# Substitutions in an antibody Fv against a Roadblock/LAMTOR2 domain-containing protein

The target was a Roadblock/LAMTOR2 domain-containing protein from Bradymonadales.

Target sequence: MSALPVNLERRRKRSTQTITALTLQLEHIFEREHLRNFTLGDSRGLVIAQAGDSAESDILAAYAPLLCRSTEKGHRERILARMPQFVPGIESDAIHVKSFEVDGEPLFLTIVGQPGVYRHVGMYRAVTGVRRILGQIPPA

Starting Fv (heavy chain H: and light chain L:, each numbered sequentially): VH: QVQLVQSGAEVKKPGASVKVSCKASGYTFTDYVMHWVRQAPGQGLEWMGYIRPQSGNTKYNEKFKGKATMTSDTSASTAYMELSSLRSDDTAVYYCARSESIFNLVLPYWGQGTTVTVSS VL: DIVMTQSPSTLSASVGDRVTITCKASQSVSDYLAWYQQKPGKAPKLLISDASTLQSGVPSRFSGSGSGTEFTLTISSLQPDDFATYFCQQSYSATITFGQGTKLEIK

A model of the two together, with the target as the first chain:
């Protein structure tokens, strides 16, 4: 009998082809927008796909659901104050996070770019591309 | 239930190496962060570093860079820590411990410890 | 690194006593502080996270308080099972550090 632990039923398994398609989508925007990092993560803070430094993506994916967990005043600032302890030289106004759902699964896209630059078009394109890639996967 | 089961005690001579294993069960191995902590005889706890099995990325306490190498085998749900060029002051109990994420570094789950003794 | 300094290093007390152990951080760690209990030959056991959050299965006689740079662990009425070594740990930075430990001994 396999010693592997029981997988969580709600976590989707993704094919290599799906991960490759997501990665190419993120890399395209990453290169075009000259980003420092671009990370797609799940609600447990695990990386699904990314462009940029892998160790940095681990931190950004873990951070994104914590950032989005609460609308409490000062919540964003408290979470971001710790980021330099994990990612040296990162500035809070260079980080942009978008939460969204695909088939009931919460997902998070994080852009790290130039401080104070709004990333509306790049983020919109990324969300749209992710929804299209994941929504095109037929049920088993 | 979460369990971390470590390999047995080791007795080594100076200059040798040792590889300690930590087999995880009761959870999805790649969803969490595995830490290594050492405790020399009669001393306190000293964090050595962590590995994130999903990515294989590591962070080392600077004191142990070049001494310790942390790896994992996701198919076996097992983390490893290798110590090279052993000296007598590497004699200690070595623990693996799990944290929730790289952003939540509290350690609720620990292995039983592996005693490594380095003597001439 | 963030240095964690515990006091006292050794504490002698009797069953039923109220005891307090102090942990000081070299810089603010906000409330990212944990307390562990360790008995000889055993792995540490997490008692408290986030300065004051009692872990499941830990007796209510244990409590933690503090924020920033100064923290306390309190045992309101010491029991025989509580004689052990206690460690604080900051989890504010990616390089986690432990206090040097406080050994709680029977008087």
């Amino acid at each position: 009998m396999s010693a592997l632990p029981v997988n969580l039923e709600r976590r989707r398994k993704r094919s290599t082809q799906t991960i490759t398609a997501l990665t190419l989508q993120l890399e395209h925007i990453f290169e075009r927008e000259h980003l420092r990092n671009f990370t797609l993560g799940d609600s447990r803070g695990l990386v699904i796909a990314q462009a940029g430094d892998s160790a940095e993506s681990d931190i950004l994916a873990a951070y994104a659901p914590l950032l989005c967990r609460s609308t409490e005043k000062g919540h964003r600032e408290r979470i971001l104050a710790r980021m330099p302890q994990f990612v040296p030289g990162i500035e809070s106004d260079a980080i942009h996070v978008k939460s969204f759902e695909v088939d009931g699964e919460p997902l998070f896209l994080t852009i790290v770019g130039q401080p104070g630059v709004y990333r509306h078009v790049g983020m919109y394109r990324a969300v749209t591309g992710v929804r299209r890639i994941l929504g095109q996967i037929p049920p088993a | 239930q979460v369990q971390l089961v470590q390999s047995g005690a080791e007795v080594k001579k100076p200059g040798a190496s040792v590889k300690v294993s930590c087999k995880a069960s009761g959870y999805t191995f790649t969803d969490y962060v595995m830490h290594w902590v050492r405790q020399a005889p009669g001393q306190g706890l000293e964090w050595m570093g962590y590995i994130r099995p999903q990515s294989g990325n590591t962070k080392y306490n600077e004191k142990f860079k070049g001494k310790a190498t942390m790896t994992s085998d996701t198919s076996a749900s097992t983390a490893y820590m290798e110590l090279s060029s052993l000296r007598s002051d590497d004699t200690a109990v070595y623990y693996c411990a799990r944290s929730e994420s790289i952003f939540n570094l509290v350690l609720p789950y620990w292995g039983q410890g592996t005693t490594v003794t380095v003597s001439s | 690194d963030i240095v964690m300094t515990q006091s006292p290093s050794t504490l002698s007390a009797s069953v039923g006593d109220r005891v307090t152990i102090t942990c000081k951080a070299s810089q603010s760690v906000s409330d990212y502080l944990a307390w562990y209990q360790q008995k000889p030959g055993k792995a540490p056991k997490l008692l408290i996270s986030d300065a004051s959050t009692l872990q499941s299965g830990v007796p209510s006689r244990f409590s933690g308080s503090g924020s920033g740079t100064e923290f306390t662990l309190t045992i309101s009425s010491l029991q025989p099972d509580d004689f052990a070594t206690y460690f604080c740990q900051q989890s504010y930075s990616a390089t986690i550090t432990f206090g040097q430990g406080t050994k709680l001994e029977i008087k």

All structures and outcomes were computed, and none was confirmed by experiment.

## H:Q54H

In the starting Fv, the first template, H:Gln54 of CDR-H2 lay against target Leu46 and hydrogen-bonded to the backbone of target Val47. The H:Q54H mutant was predicted to bind more avidly and became the template.

Histidine kept these interactions, while the hydrogen bond from H:Arg52 to target Gly45 and the packing of H:Ile102 against target Asp58 were lost. The contacts did not explain the gain, although a flat ring may suit the leucine surface.

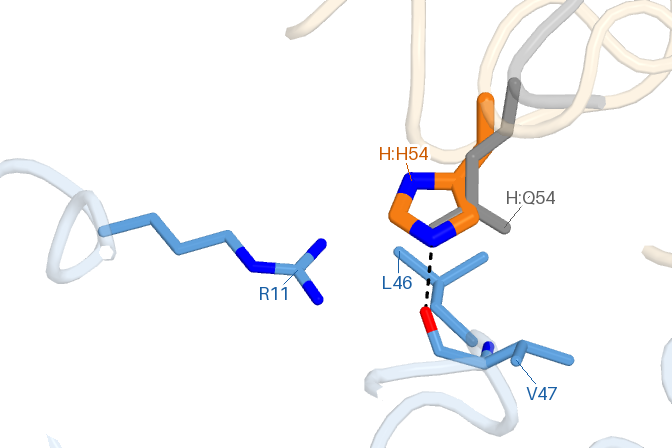
H:Q54H beside target Arg11, Leu46 and Val47, with the old side chain in gray, the new one in orange and target residues in blue. Only one of the repeated predictions is pictured each time, with dashes for its possible hydrogen bonds; only those that persist from model to model count as bonds in the text.

## H:I102L

H:Ile102 in CDR-H3 rested on target Ile59. In the predictions, the H:I102L variant seemed to bind more strongly than the template, and it was carried forward. Leucine reached target Asp58 as well as Ile59, suggesting that branching farther from the backbone fitted this helix better.

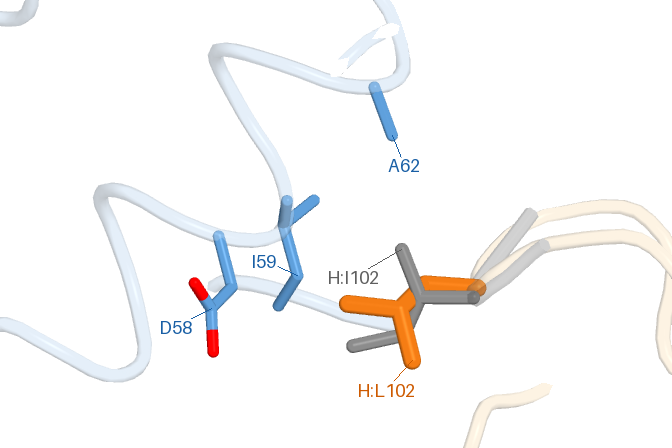
H:I102L with target Asp58, Ile59 and Ala62.

## H:N57L and L:S93W

H:Asn57 lay against target Ser54 and hydrogen-bonded to its backbone and side chain and to target Asp58. L:Ser93 only grazed target Gln85 and Phe86. The H:N57L/L:S93W pair was flagged by prediction as probably far looser than the template and was dropped.

No reliable binding arrangement emerged. Leucine cannot make asparagine's side-chain hydrogen bonds, and tryptophan may have crowded the interface, but their effects were not separated.

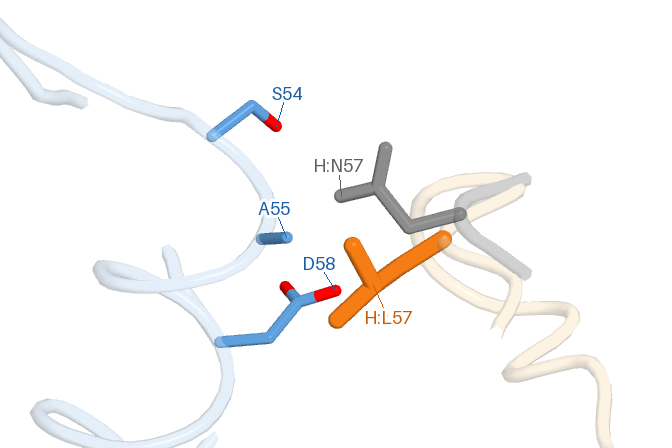
H:N57L superimposed on the template's pose, with target Ser54, Ala55 and Asp58.

## H:S55I

H:Ser55 in CDR-H2 donated a hydrogen bond to target Asp58. The H:S55I mutant was expected to bind far less avidly than the template and was not kept. It could not be placed on the target with confidence. Exchanging a small hydroxyl group for a branched hydrocarbon probably deprived the carboxylate of a partner and may also have crowded it.

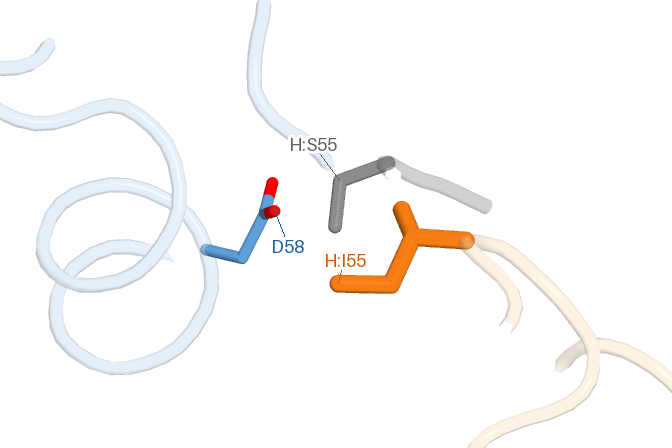
H:S55I with target Asp58.

## L:Y92I

L:Tyr92 in CDR-L3 leaned on target Arg82 and Gln85, and its backbone hydrogen-bonded to the arginine. As modelled, the L:Y92I variant seemed to bind less strongly, so the template was retained. Isoleucine preserved the interactions with Arg82 but not the one with Gln85, which may require the reach of an aromatic ring.

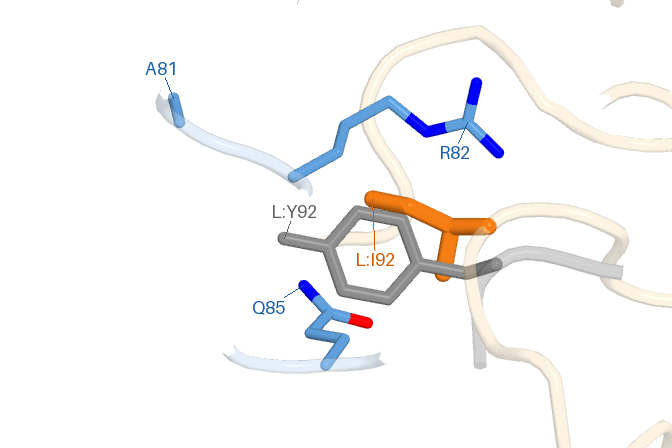
L:Y92I with target Ala81, Arg82 and Gln85.

## H:R52F

In the template, H:Arg52 of CDR-H2 made only glancing contact with target Gly45, Leu46 and Asp58. The computation flagged H:R52F as probably tighter than the template, and the substitution was adopted.

Phenylalanine settled against Leu46 and Asp58, where a rigid ring plausibly filled space better than a flexible, loosely engaged arginine. Elsewhere, H:Asp31 gained contact with target Leu46, H:Phe103 exchanged target Ala62 for Ile79 and Arg82, and H:Asn57 lost its bond to the backbone of target Ser54.

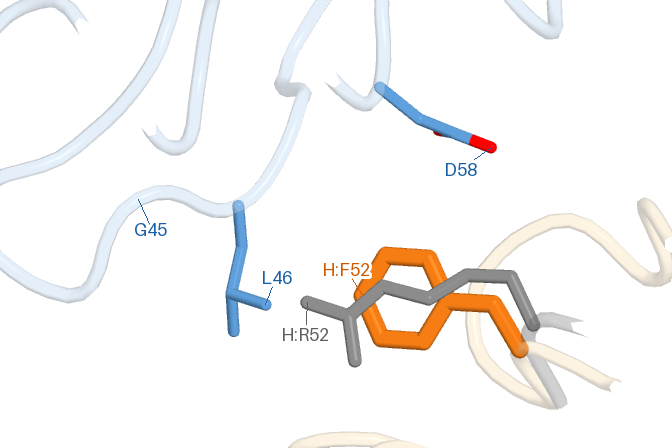
H:R52F with target Gly45, Leu46 and Asp58.

## H:D31G and H:F103A

H:Asp31 in CDR-H1 touched target Leu46. H:Phe103 in CDR-H3 sat among target Tyr63, Leu66, Ile79, Arg82 and Phe86, with a backbone hydrogen bond to Arg82. The H:D31G/H:F103A mutant was predicted to bind more avidly than the template, and both substitutions were carried forward.

Glycine scarcely reached Leu46, while alanine lay against target Ala62 and Tyr63 and kept the backbone bond. The reduced packing did not account for the improvement. Smaller residues may have let the loops seat more comfortably, but neither substitution could be credited alone.

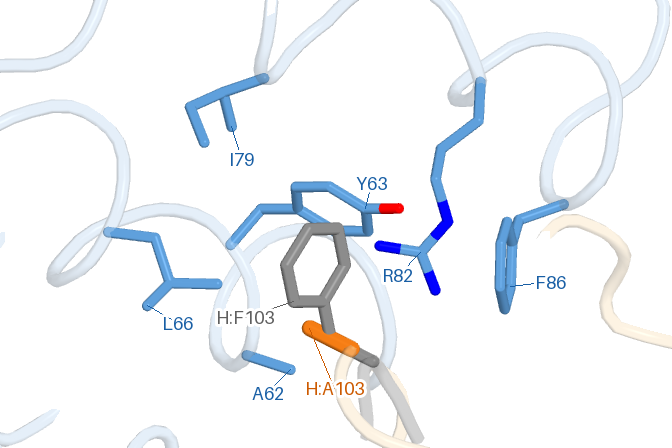
H:F103A with target Ala62, Tyr63, Leu66, Ile79, Arg82 and Phe86.

## H:H54W and H:L105F

H:His54 contacted target Leu46 and hydrogen-bonded to the Val47 backbone, and H:Leu105 in CDR-H3 met target Phe86. The H:H54W/H:L105F variant seemed, by computation, to bind about as strongly as the template, which stayed in place.

Both new residues reproduced the old contacts, although H:Ala103 lost its backbone bond to target Arg82. The larger rings were apparently accommodated without benefit, unless opposing effects cancelled.

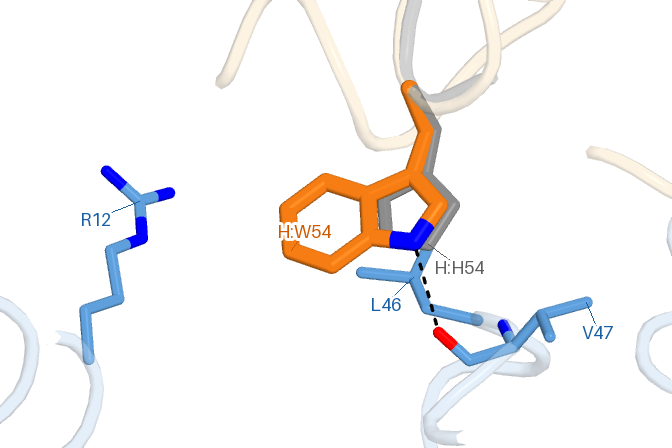
H:H54W with target Arg12, Leu46 and Val47.

## H:S101L

H:Ser101 in CDR-H3 had no persistent contact with the target. H:S101L was flagged as probably looser than the template in the predictions and was set aside. Leucine brushed target Arg44 and Ala62, while H:Ala103 lost its packing against Ala62. The added bulk may have shifted the loop without supplying a firm contact of its own.

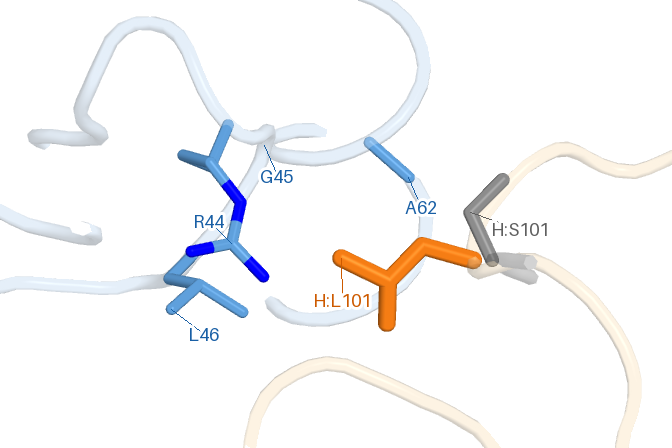
H:S101L with target Arg44, Gly45, Leu46 and Ala62.

## L:S91R

L:Ser91 in CDR-L3 lay just within reach of target Arg82 and Phe86. The L:S91R mutant was expected to bind much as the template did and was not adopted.

The new residue's backbone hydrogen-bonded to Arg82, but its positive charge also came close to that arginine. H:His54 gained packing against target Val47, whereas H:Ala103 lost its bond to Arg82, and H:Leu105 and L:Ser93 lost contact with target Phe86 and Gln85, respectively. Gains and losses may have balanced.

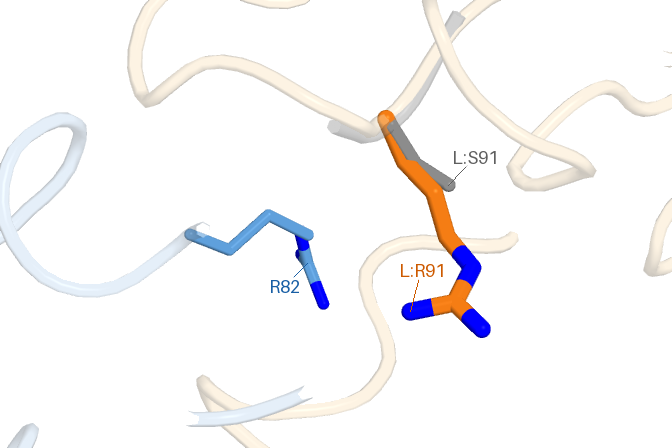
L:S91R with target Arg82.

## H:A103T

H:Ala103 sat against target Ala62 and Tyr63, with its backbone bonded to target Arg82. The modelled H:A103T variant seemed to bind about as strongly as the template, so alanine was kept. Threonine retained these contacts and added target Leu66, but L:Tyr32 lost a hydrogen bond to Arg82. The site appeared to have room for a slightly larger residue without rewarding it.

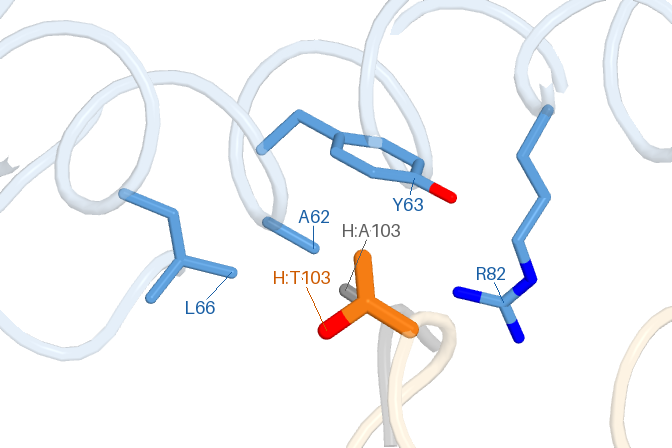
H:A103T with target Ala62, Tyr63, Leu66 and Arg82.

## H:Y32H

H:Tyr32 in CDR-H1 did not consistently touch the target. Prediction flagged H:Y32H as probably indistinguishable from the template, which was left unchanged. Histidine formed no lasting contact either, suggesting that this position contributed little to the interface.

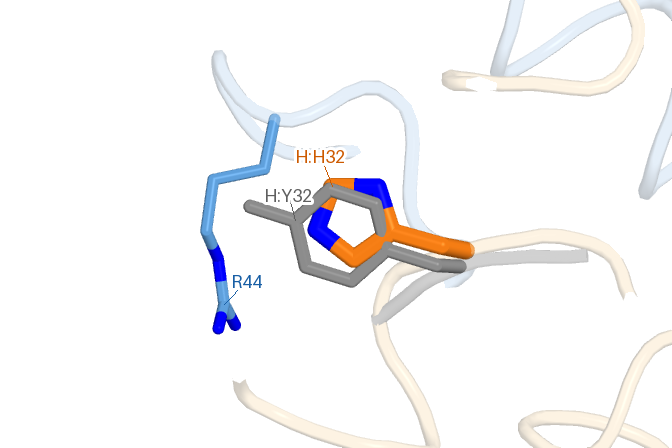
H:Y32H with target Arg44.

## H:H54K and H:L102Q

H:His54 engaged target Leu46 and the Val47 backbone, while H:Leu102 covered target Asp58 and Ile59. The H:H54K/H:L102Q mutant was predicted to bind less avidly than the template and was discarded.

Lysine still touched Leu46 but lacked the hydrogen bond to Val47, and glutamine touched only Ile59. The bond from L:Tyr32 to target Arg82 and the contact of L:Ser93 with target Gln85 also disappeared. The missing bond at H:54, the greater polarity at H:102, or both could have been responsible.

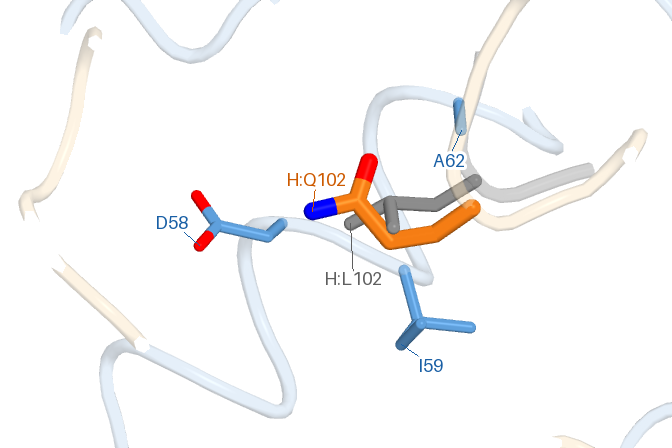
H:L102Q with target Asp58, Ile59 and Ala62.

## L:Y92W

L:Tyr92 spanned target Arg82 and Gln85. In the computation, the L:Y92W variant seemed to bind about as strongly as the template, and it was not carried forward.

Tryptophan kept these partners, extended to target Ala81 and made a backbone hydrogen bond to Arg82. Meanwhile, L:Tyr32 lost its bond to Arg82 and L:Ser93 its contact with Gln85. Taken with L:Y92I, this suggested that a broad aromatic face mattered more than the particular ring.

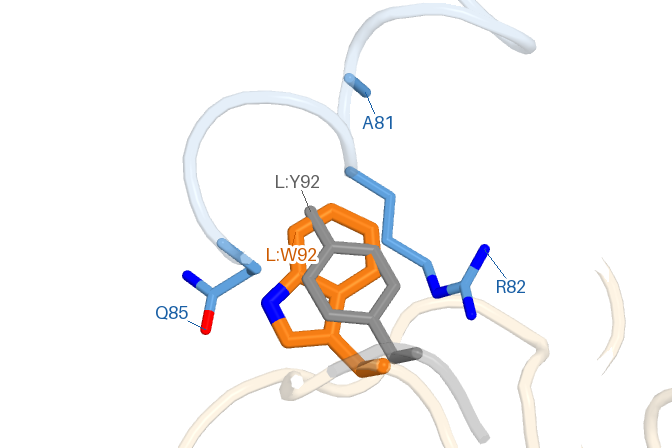
L:Y92W with target Ala81, Arg82 and Gln85.

## H:T28Q and H:N57Y

H:Thr28 in CDR-H1 had no stable target partner, whereas H:Asn57 hydrogen-bonded to target Ser54 and Asp58 and touched Ala55. The H:T28Q/H:N57Y pair was flagged as probably far looser than the template in predicted binding and was rejected.

Glutamine gained a hydrogen bond to target Arg44, tyrosine kept only the Ala55 contact, and L:Ser93 parted from target Gln85. Loss of the asparagine's hydrogen bonds was a plausible cause, consistent with the mutant containing H:N57L, although H:57 was never changed alone.

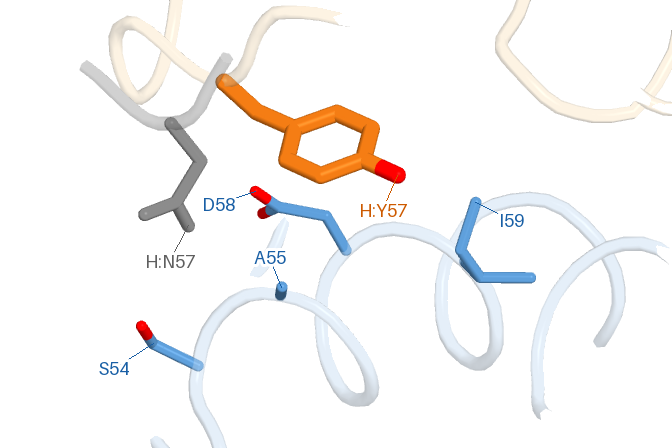
H:N57Y with target Ser54, Ala55, Asp58 and Ile59.

## H:D31G, H:R52F, H:Q54H, H:I102L and H:F103A combined

The best design overall carried these heavy-chain substitutions with an unchanged light chain. Its interface was modelled with confidence, and it was predicted to bind far more strongly than the starting Fv.

Final sequence: VH: QVQLVQSGAEVKKPGASVKVSCKASGYTFTGYVMHWVRQAPGQGLEWMGYIFPHSGNTKYNEKFKGKATMTSDTSASTAYMELSSLRSDDTAVYYCARSESLANLVLPYWGQGTTVTVSS VL: DIVMTQSPSTLSASVGDRVTITCKASQSVSDYLAWYQQKPGKAPKLLISDASTLQSGVPSRFSGSGSGTEFTLTISSLQPDDFATYFCQQSYSATITFGQGTKLEIK

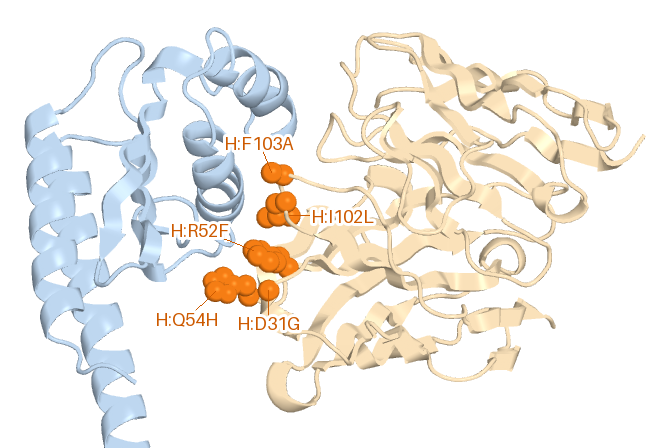
The whole final complex, with the target in pale blue, the binder in pale orange and side chains that differ from the start as orange spheres.

Around target Ser54 and Asp58, the predictions favored compact hydrogen-bonding side chains, H:Ser55 and H:Asn57. Against target Leu46 they favored rings, namely H:Phe52 and H:His54, the latter also bonding to the target's Val47 backbone. In CDR-H3, leucine at H:102 suited target Asp58 and Ile59. Alanine or threonine at H:103 suited target Ala62 and Tyr63, at least alongside H:Gly31.

Target Arg82 and Gln85 were best served by an aromatic residue at L:92, supported by L:Tyr32 and L:Ser93, while nonpolar H:Leu105 and L:Ala94 covered target Phe86. The predictions argued against a bulky leucine at H:101, loss of the ring at L:92, and lysine at H:54 combined with glutamine at H:102. Above all, they disfavored mutants that placed larger, more hydrophobic residues at H:55 or H:57, the polar partners of target Asp58.